# Editing a nanobody against a KTSC domain-containing protein

The target was a bacterial KTSC domain-containing protein.

Target sequence: MRRVPTESSAVSSVGYDPKTRSLDVEYAGGIVYRYYPVPDRVWRQLLAAESKGRFVNARIRDAYPFRRLG

Starting nanobody (VHH), numbered sequentially like the target: EVQLVESGGGLVRAGGSLRLSCAASLRTFSDDDYLMGWFRQDPGKEREFVAAIWWSDGSTSYPDSVKGRFTISKDNARNAVYLQMNNLKPEDTAVYYCAVLRYESESDPYKEYWGQGTQVTVSS

Predicted starting complex, target first:
């Protein structure tokens, strides 16, 4: 999965794979979490958000199953 | 084809406990990873994530609303998951669905399998 950098201090990069509906979020400090399954519409909303860090905290972190990638 | 059979729902008073069970007819694919878990839904609302376990490494995840109260576990031999629900609250009332979400293969990139649901009702 390819991630794109963000301008958020809390979230370093985000990436999405529509085939698996997986959203990967890299946090400050280099820890990566995978959220699955995330709808494509939610990925598009994240890309359009003014603050990706706030979007992740409000709409992603507590709404989808997740695992830490190591 | 995967079939899911849920059990263990019912009526309980606030503060009580229930244990849900879900058995899958899924054949194990040693090279595939998949997620098995529980979702819940009130009529007219979207399904809400409750608990999930990744079959490959046993990683679990929970939303903050149930963390510390609910525990998911798996039984590899039976292809089953269990949800222990403690300190139940009226807002936990919902139909609980078991699900298997399989990672893609090239010919079959994503599959979801859902049970029929089991009612959990928590009275105050």
């Amino acid at each position: 999965m390819r991630r794109v950098p963000t301008e958020s201090s809390a979230v370093s990069s985000v990436g999405y794979d529509p085939k698996t509906r997986s959203l990967d979020v890299e946090y400050a400090g280099g820890i990566v979490y995978r959220y699955y399954p995330v709808p494509d519409r939610v990925w598009r909303q994240l890309l359009a958000a003014e603050s990706k860090g706030r979007f992740v905290n409000a709409r992603i972190r507590d709404a989808y199953p997740f695992r830490r990638l190591g | 084809e995967v079939q899911l059979v849920e059990s263990g729902g019912g009526l309980v008073r606030a503060g009580g406990s229930l244990r849900l069970s879900c058995a899958a007819s899924l054949r194990t694919f040693s090279d595939d990873d998949y997620l098995m878990g529980w979702f819940r839904q009130d009529p007219g609302k979207e399904r809400e994530f409750v608990a999930a376990i990744w079959w490959s490494d046993g990683s679990t995840s929970y939303p903050d609303s149930v963390k510390g109260r609910f525990t998911i576990s798996k039984d590899n031999a039976r292809n089953a998951v269990y949800l222990q629900m403690n300190n139940l609250k009226p807002e936990d009332t919902a139909v609980y669905y078991c699900a298997v979400l399989r990672y893609e293969s090239e010919s079959d990139p994503y599959k979801e399998y859902w049970g029929q649901g089991t009612q959990v009702t928590v009275s105050s």

All structures and binding outcomes described here were predicted by computer, and none was measured.

## Round 1: D57T, S61K and R102M

The binder edits D57T and S61K in CDR2, with R102M in CDR3, were predicted to diminish binding severely. Originally, D57 formed a salt bridge with target R67, S61 hydrogen-bonded to the backbone of target F66, and the R102 backbone bonded to target Y36. Threonine removed a charge and lysine may have crowded the target strand, but the variant had no reliable pose in which to check either idea. The starting design remained the incumbent, the best design so far.

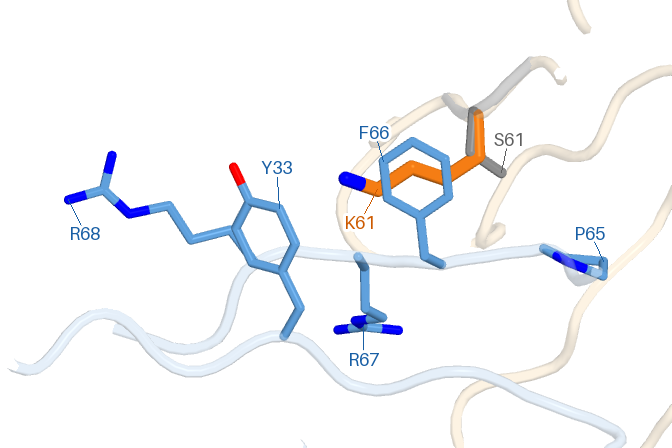
Binder edit S61K is shown near target P65, F66 and R67, with the old side chain gray, the new one orange and target residues blue. These views use one predicted model apiece and draw its polar contacts as dashes; the text counts only contacts that most of the models share.

## Round 2: Y103G

Y103G in CDR3 left the ranking essentially unchanged and was not kept. The tyrosine had rested against target T20 and Y36, whereas glycine only grazed T20. Meanwhile, binder E104 gained a salt bridge with target R34, and binder Y110 reached target P37. Either the ring contributed little or these new contacts made up for it.

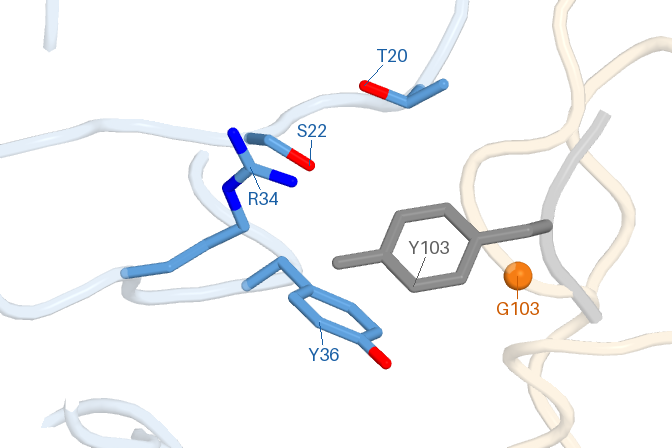
Binder edit Y103G is shown with target T20, R34 and Y36.

## Round 3: D33N, L35F and W54Y

With D33N and L35F in CDR1 and W54Y in CDR2, the design ranked about level with the incumbent, which stayed. F35 kept leucine's contacts with target Y36 and P65 and added F66 and R67, while the smaller ring of Y54 held R67 but lost Y36. Neutral N33 gave up a salt bridge to target R67, as did the unedited binder D57. Broader packing may have offset the lost charge pairs.

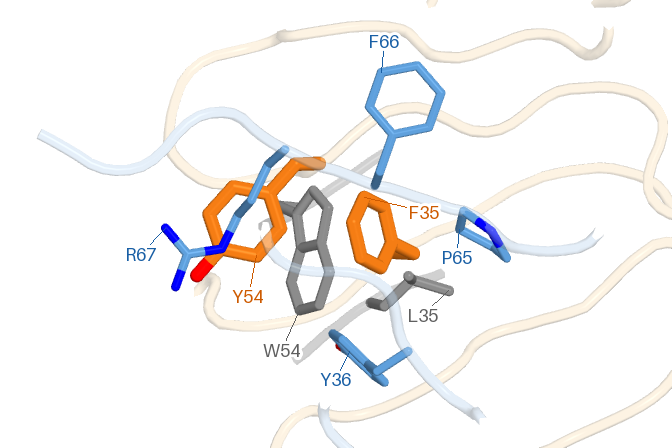
Binder edits L35F and W54Y are shown with target Y36, P65, F66 and R67.

## Round 4: D33Q, D57T and S61F

Combining D33Q in CDR1 with D57T and S61F in CDR2 sent the design far down the ranking, and it was discarded. Both aspartates that had paired with target R67 were gone, and a bulky ring replaced the hydroxyl that had bonded to the target F66 backbone. Any of these changes could have mattered, since no dependable complex emerged to distinguish them.

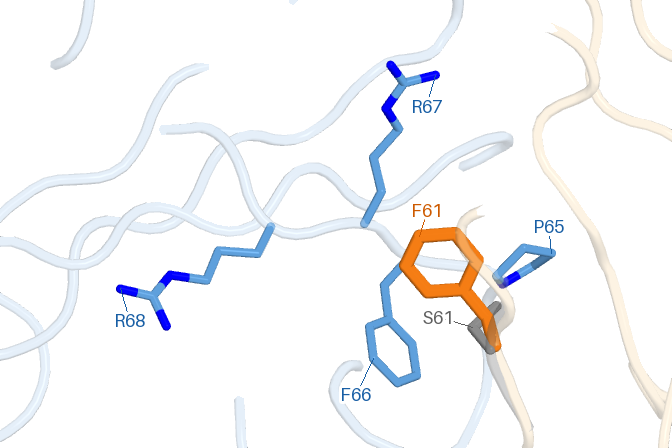
Binder edit S61F is shown beside target P65, F66, R67 and R68.

## Round 5: S61E, L101F and Y103R

S61E in CDR2, with L101F and Y103R in CDR3, was predicted to diminish binding sharply, so the incumbent stood. Binder L101 had lain against target Y36 and P37, and Y103 against target T20 and Y36. Their replacements could not be placed with confidence. Suspicion fell on the loss of S61 and its hydrogen bond, a feature of every steep drop so far.

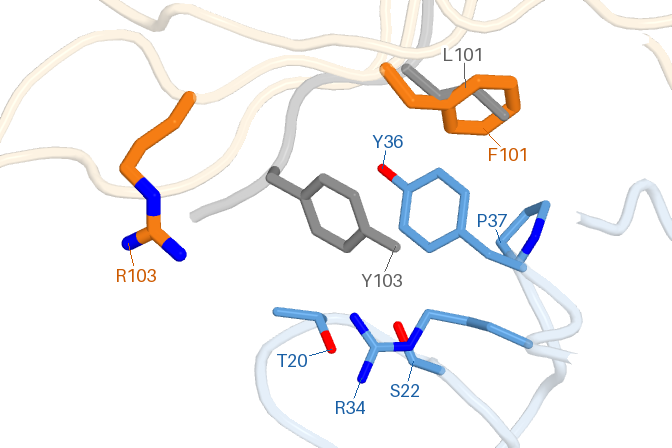
Binder edits L101F and Y103R are shown with target T20, Y36 and P37.

## Round 6: D33Y, L35I and Y110D

D33Y and L35I in CDR1, plus Y110D in CDR3, made no appreciable difference to predicted binding and were not retained. Position 33 lost its salt bridge with target R67, and I35 touched target Y36 but no longer P65. Where Y110 had covered target T20, R21 and Y36, aspartate met only T20. Tolerance of these losses suggested that neither D33 nor the Y110 ring was essential.

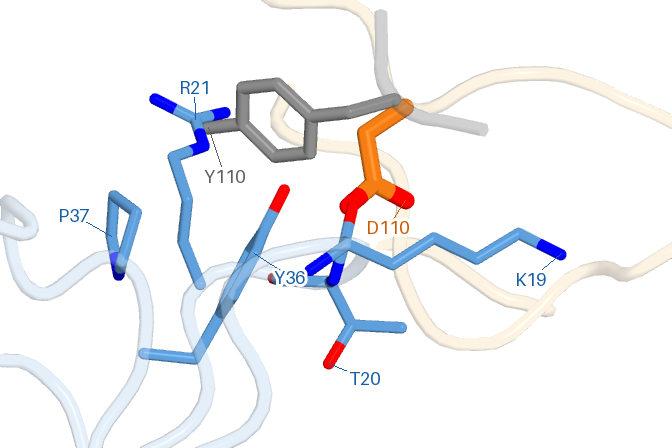
Binder edit Y110D is shown with target T20, R21 and Y36.

## Round 7: W54Q, S56W and Y110M

The variant carrying W54Q and S56W in CDR2 and Y110M in CDR3 ranked lower and was set aside. Binder W54 had leaned on target Y36 and R67, while S56 only brushed R67. The new pose was too uncertain to interpret. Because tyrosine had been tolerated at 54, losing the aromatic face there was a plausible cause, although added bulk at 56 or the methionine could also have contributed.

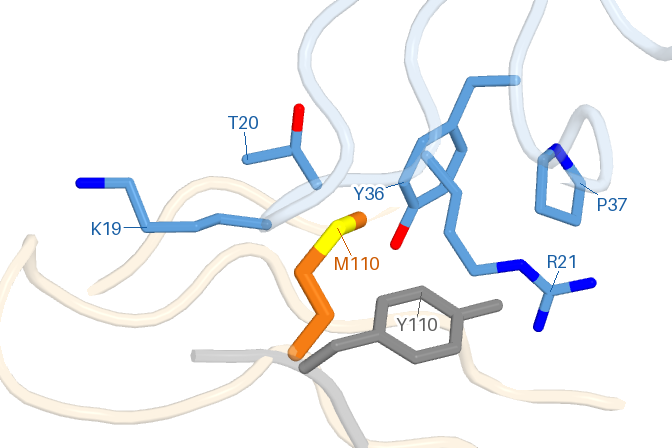
Binder edit Y110M is shown with target T20, R21, Y36 and P37.

## Round 8: Y110T

On its own, Y110T in CDR3 was predicted to boost binding, and this variant became the incumbent. Tyrosine's packing against target T20, R21 and Y36 disappeared, and the small, polar threonine made no persistent contact in its place. The contacts therefore did not explain the gain, although the round showed that a residue touching more of the target need not rank higher.

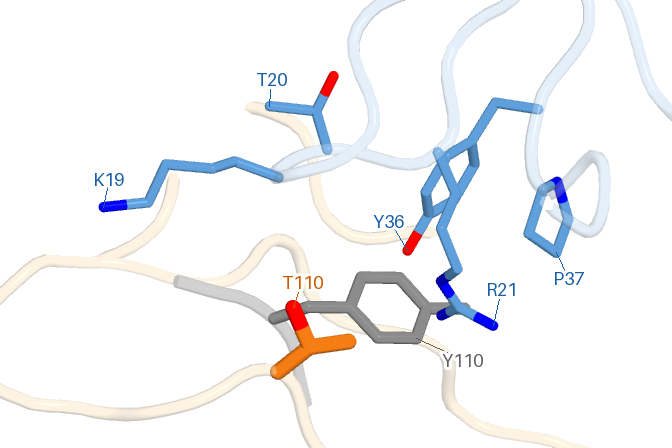
Binder edit Y110T is shown with target K19, T20, R21 and Y36.

## Round 9: D57E, S61E and E112F

Adding D57E and S61E in CDR2 and E112F in CDR3 gave a design that ranked far below the new incumbent and was dropped. It had no trustworthy pose. Glutamate preserved the negative charge at 57, but phenylalanine could not reproduce the salt bridge from E112 to target R21. Once again, the serine facing target F66 had given way to a longer side chain.

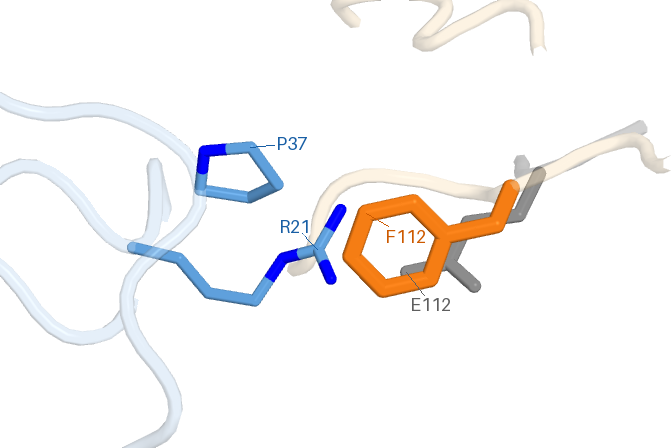
Binder edit E112F is shown with target R21 and P37.

## Round 10: E104A, T110L and E112G

Together, the CDR3 edits E104A, T110L and E112G were predicted to diminish binding, and none was carried forward. The new residues all lacked stable contact with the target. Beforehand, E104 had only skimmed target K19 and T110 had no regular partner, so the clearest loss was the salt bridge between E112 and target R21. That was the likeliest explanation, though it was not tested alone.

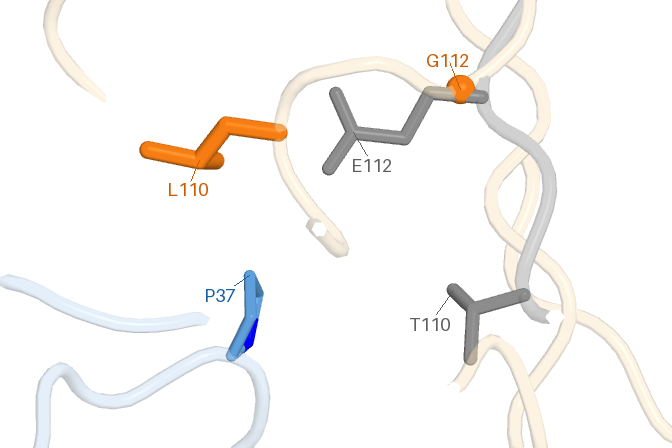
Binder edits T110L and E112G are shown with target P37.

## Round 11: S59Y, L101F and R102S

S59Y in CDR2, with L101F and R102S in CDR3, ranked higher, and these edits joined Y110T in the incumbent. S59 had made no lasting contact, but tyrosine lay against target R67 and hydrogen-bonded to the backbone of target R68. F101 retained leucine's packing on target Y36 and P37, ring-shaped surfaces well suited to an aromatic partner. The backbone hydrogen bond to Y36 passed from binder position 102 to 101, leaving S102 in only faint contact.

Elsewhere, binder T110 now hydrogen-bonded to the backbones of target K19 and T20. The gain may have come from a better fit along both the target strand and this loop, but no single edit could be credited.

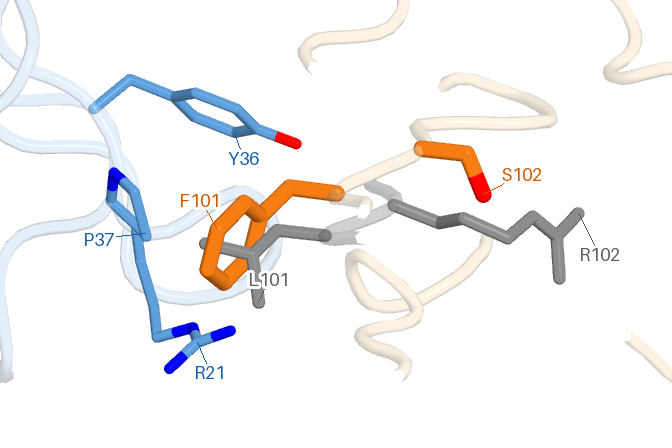
Binder edits L101F and R102S are shown with target R21, Y36 and P37.

## Round 12: D57G, Y59F and P109K

D57G and Y59F in CDR2, alongside P109K in CDR3, diminished predicted binding, and the incumbent held. Glycine abolished the salt bridge with target R67. F59, lacking tyrosine's hydroxyl, lost the bond to the target R68 backbone and scarcely reached R67. Position 109 stayed at the fringe of target K19. A weakened hold on the strand seemed to outweigh a new salt bridge from binder D108 to K19.

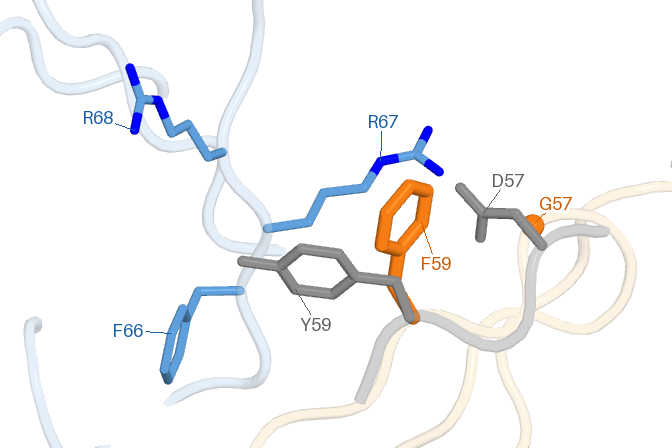
Binder edits Y59F and D57G are shown with target F66, R67 and R68.

## Round 13: F101Y, P109W and T110E

After F101Y, P109W and T110E, all in CDR3, the ranking hardly moved and the incumbent was retained. Y101 still packed against target Y36 and P37 but lost the backbone hydrogen bond. W109 settled on target P18 and K19, while binder E110 and D108 formed salt bridges with target R21 and K19, respectively. These additions brought no evident benefit, perhaps because charge pairs at a protein surface must compete with water.

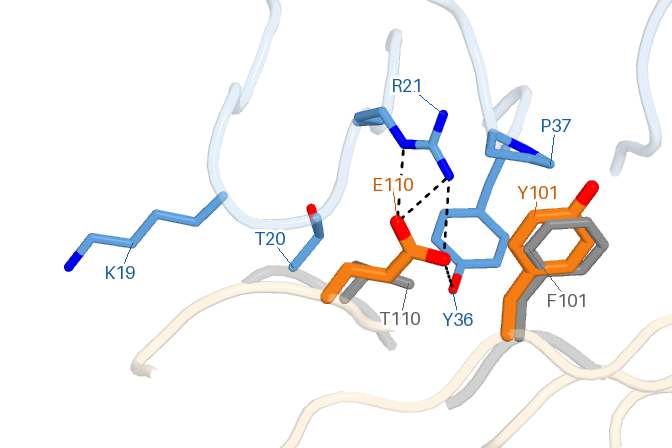
Binder edits T110E and F101Y are shown with target K19, R21, Y36 and P37.

## Round 14: S61G, E106R and E112L

For S61G in CDR2 with E106R and E112L in CDR3, the prediction was greatly diminished binding, and the variant was rejected. No credible pose was found. E106 had been marginal to target K19, but leucine at 112 removed the charge that paired with target R21. Glycine at 61 could not have crowded target F66, so any harm there more likely reflected the missing hydroxyl or a looser backbone.

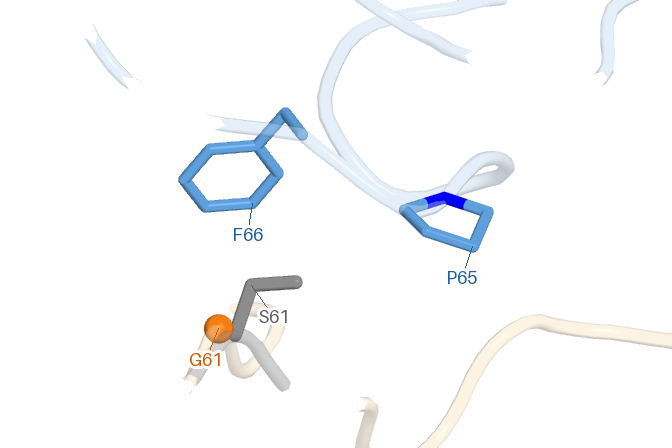
Binder edit S61G is shown with target P65 and F66.

## Round 15: S61K

Made alone, the CDR2 edit S61K ranked far lower and was not adopted. This substitution was enough to leave the complex without a well-defined pose. Serine had fitted against target F66 and bonded to its backbone, a short-range arrangement that a long, charged lysine would struggle to copy. A need for both small size and a hydroxyl would also fit the variants containing phenylalanine, glutamate or glycine here.

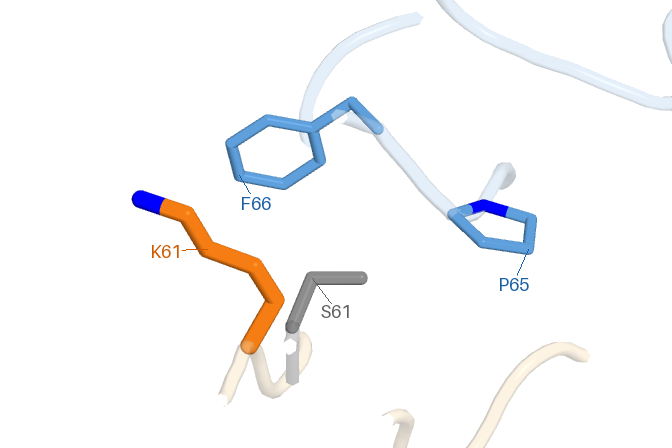
Binder edit S61K is shown with target P65 and F66.

## Round 16: Y59S, F101L and T110Y

Y59S in CDR2 and F101L and T110Y in CDR3, each restoring a starting residue, were predicted to diminish binding. S59 lost the bond to target R68 and most of the contact with R67, and L101 kept its packing but not the backbone bond to target Y36. Y110 lay on target R21, Y36 and P37 without threonine's bonds to K19 and T20. The incumbent stayed, and the result suggested that these hydrogen bonds were useful as a group.

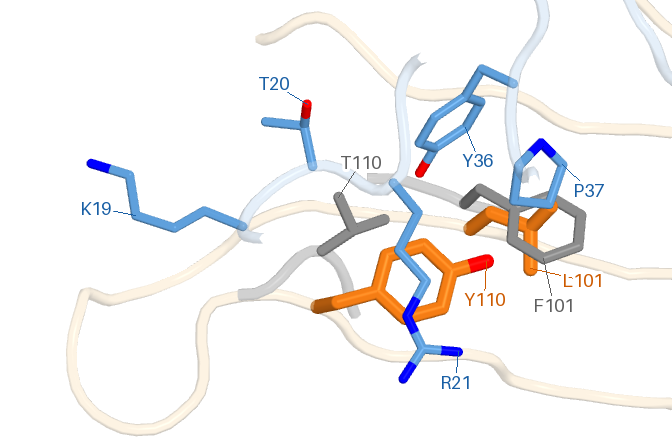
Binder edits T110Y and F101L are shown with target K19, T20, R21, Y36 and P37.

## Round 17: D31S, L35V and P109E

D31S and L35V in CDR1, with P109E in CDR3, were predicted to boost binding and entered the incumbent. The edited residues explained little directly. Position 31 still had no steady partner, V35 kept target Y36 but lost P65, and E109 only brushed target K19, as proline had.

Nearby, binder D108 gained packing and a salt bridge with target K19, and the T110 backbone bonded to target R21. Replacing proline may have let the loop settle while adding negative charge near these basic residues. However, the D108 bridge had also appeared in rounds 12 and 13 without a gain in rank.

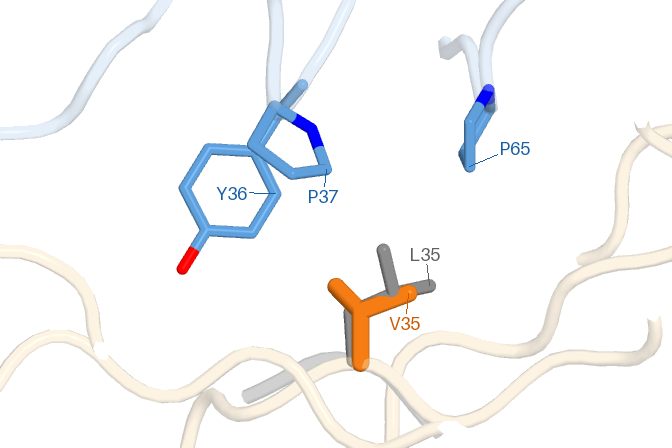
Binder edit L35V is shown with target Y36, P37 and P65.

## The resulting design and the target's preferences

The best design was the round 17 variant, which ranked far higher than the start. It carried D31S, L35V, S59Y, L101F, R102S, P109E and Y110T.

Final sequence: EVQLVESGGGLVRAGGSLRLSCAASLRTFSSDDYVMGWFRQDPGKEREFVAAIWWSDGYTSYPDSVKGRFTISKDNARNAVYLQMNNLKPEDTAVYYCAVFSYESESDETKEYWGQGTQVTVSS

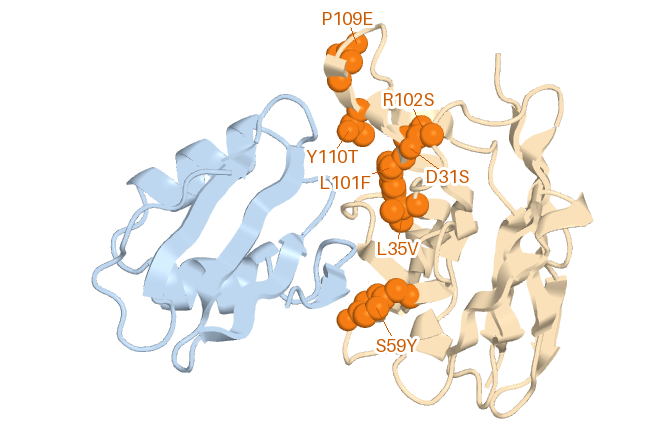
The final complex is shown with the target pale blue, the binder pale orange and side chains that differ from the start as orange spheres.

Above all, the predictions favored serine at binder position 61, hydrogen-bonded to the backbone of target F66. Along the same strand, they favored an aromatic residue at 54, aspartate at 57 facing target R67, and tyrosine at 59 reaching the target R68 backbone, although this evidence came from combined edits. Binder F39 and F49 in the framework and A52 in CDR2 gave target P65 a nonpolar seat, but were never varied.

Against target Y36 and P37, the predictions favored hydrophobic packing, with phenylalanine at binder position 101 in the best designs and room for several nonpolar side chains at 35. For the target segment from K19 to R21, they favored threonine at binder position 110, hydrogen-bonding to the backbone, with acidic D108 and E112 on either side. Binder positions 33 and 103 appeared more forgiving.

The predictions weighed most heavily against replacing binder S61, and less conclusively against losing the ring at 54, the hydroxyl at 59 or the charges at 57 and 112. Extra bulk and additional salt bridges did not reliably raise the rank, whereas the leading designs shared well-placed hydrogen bonds to the target's backbone.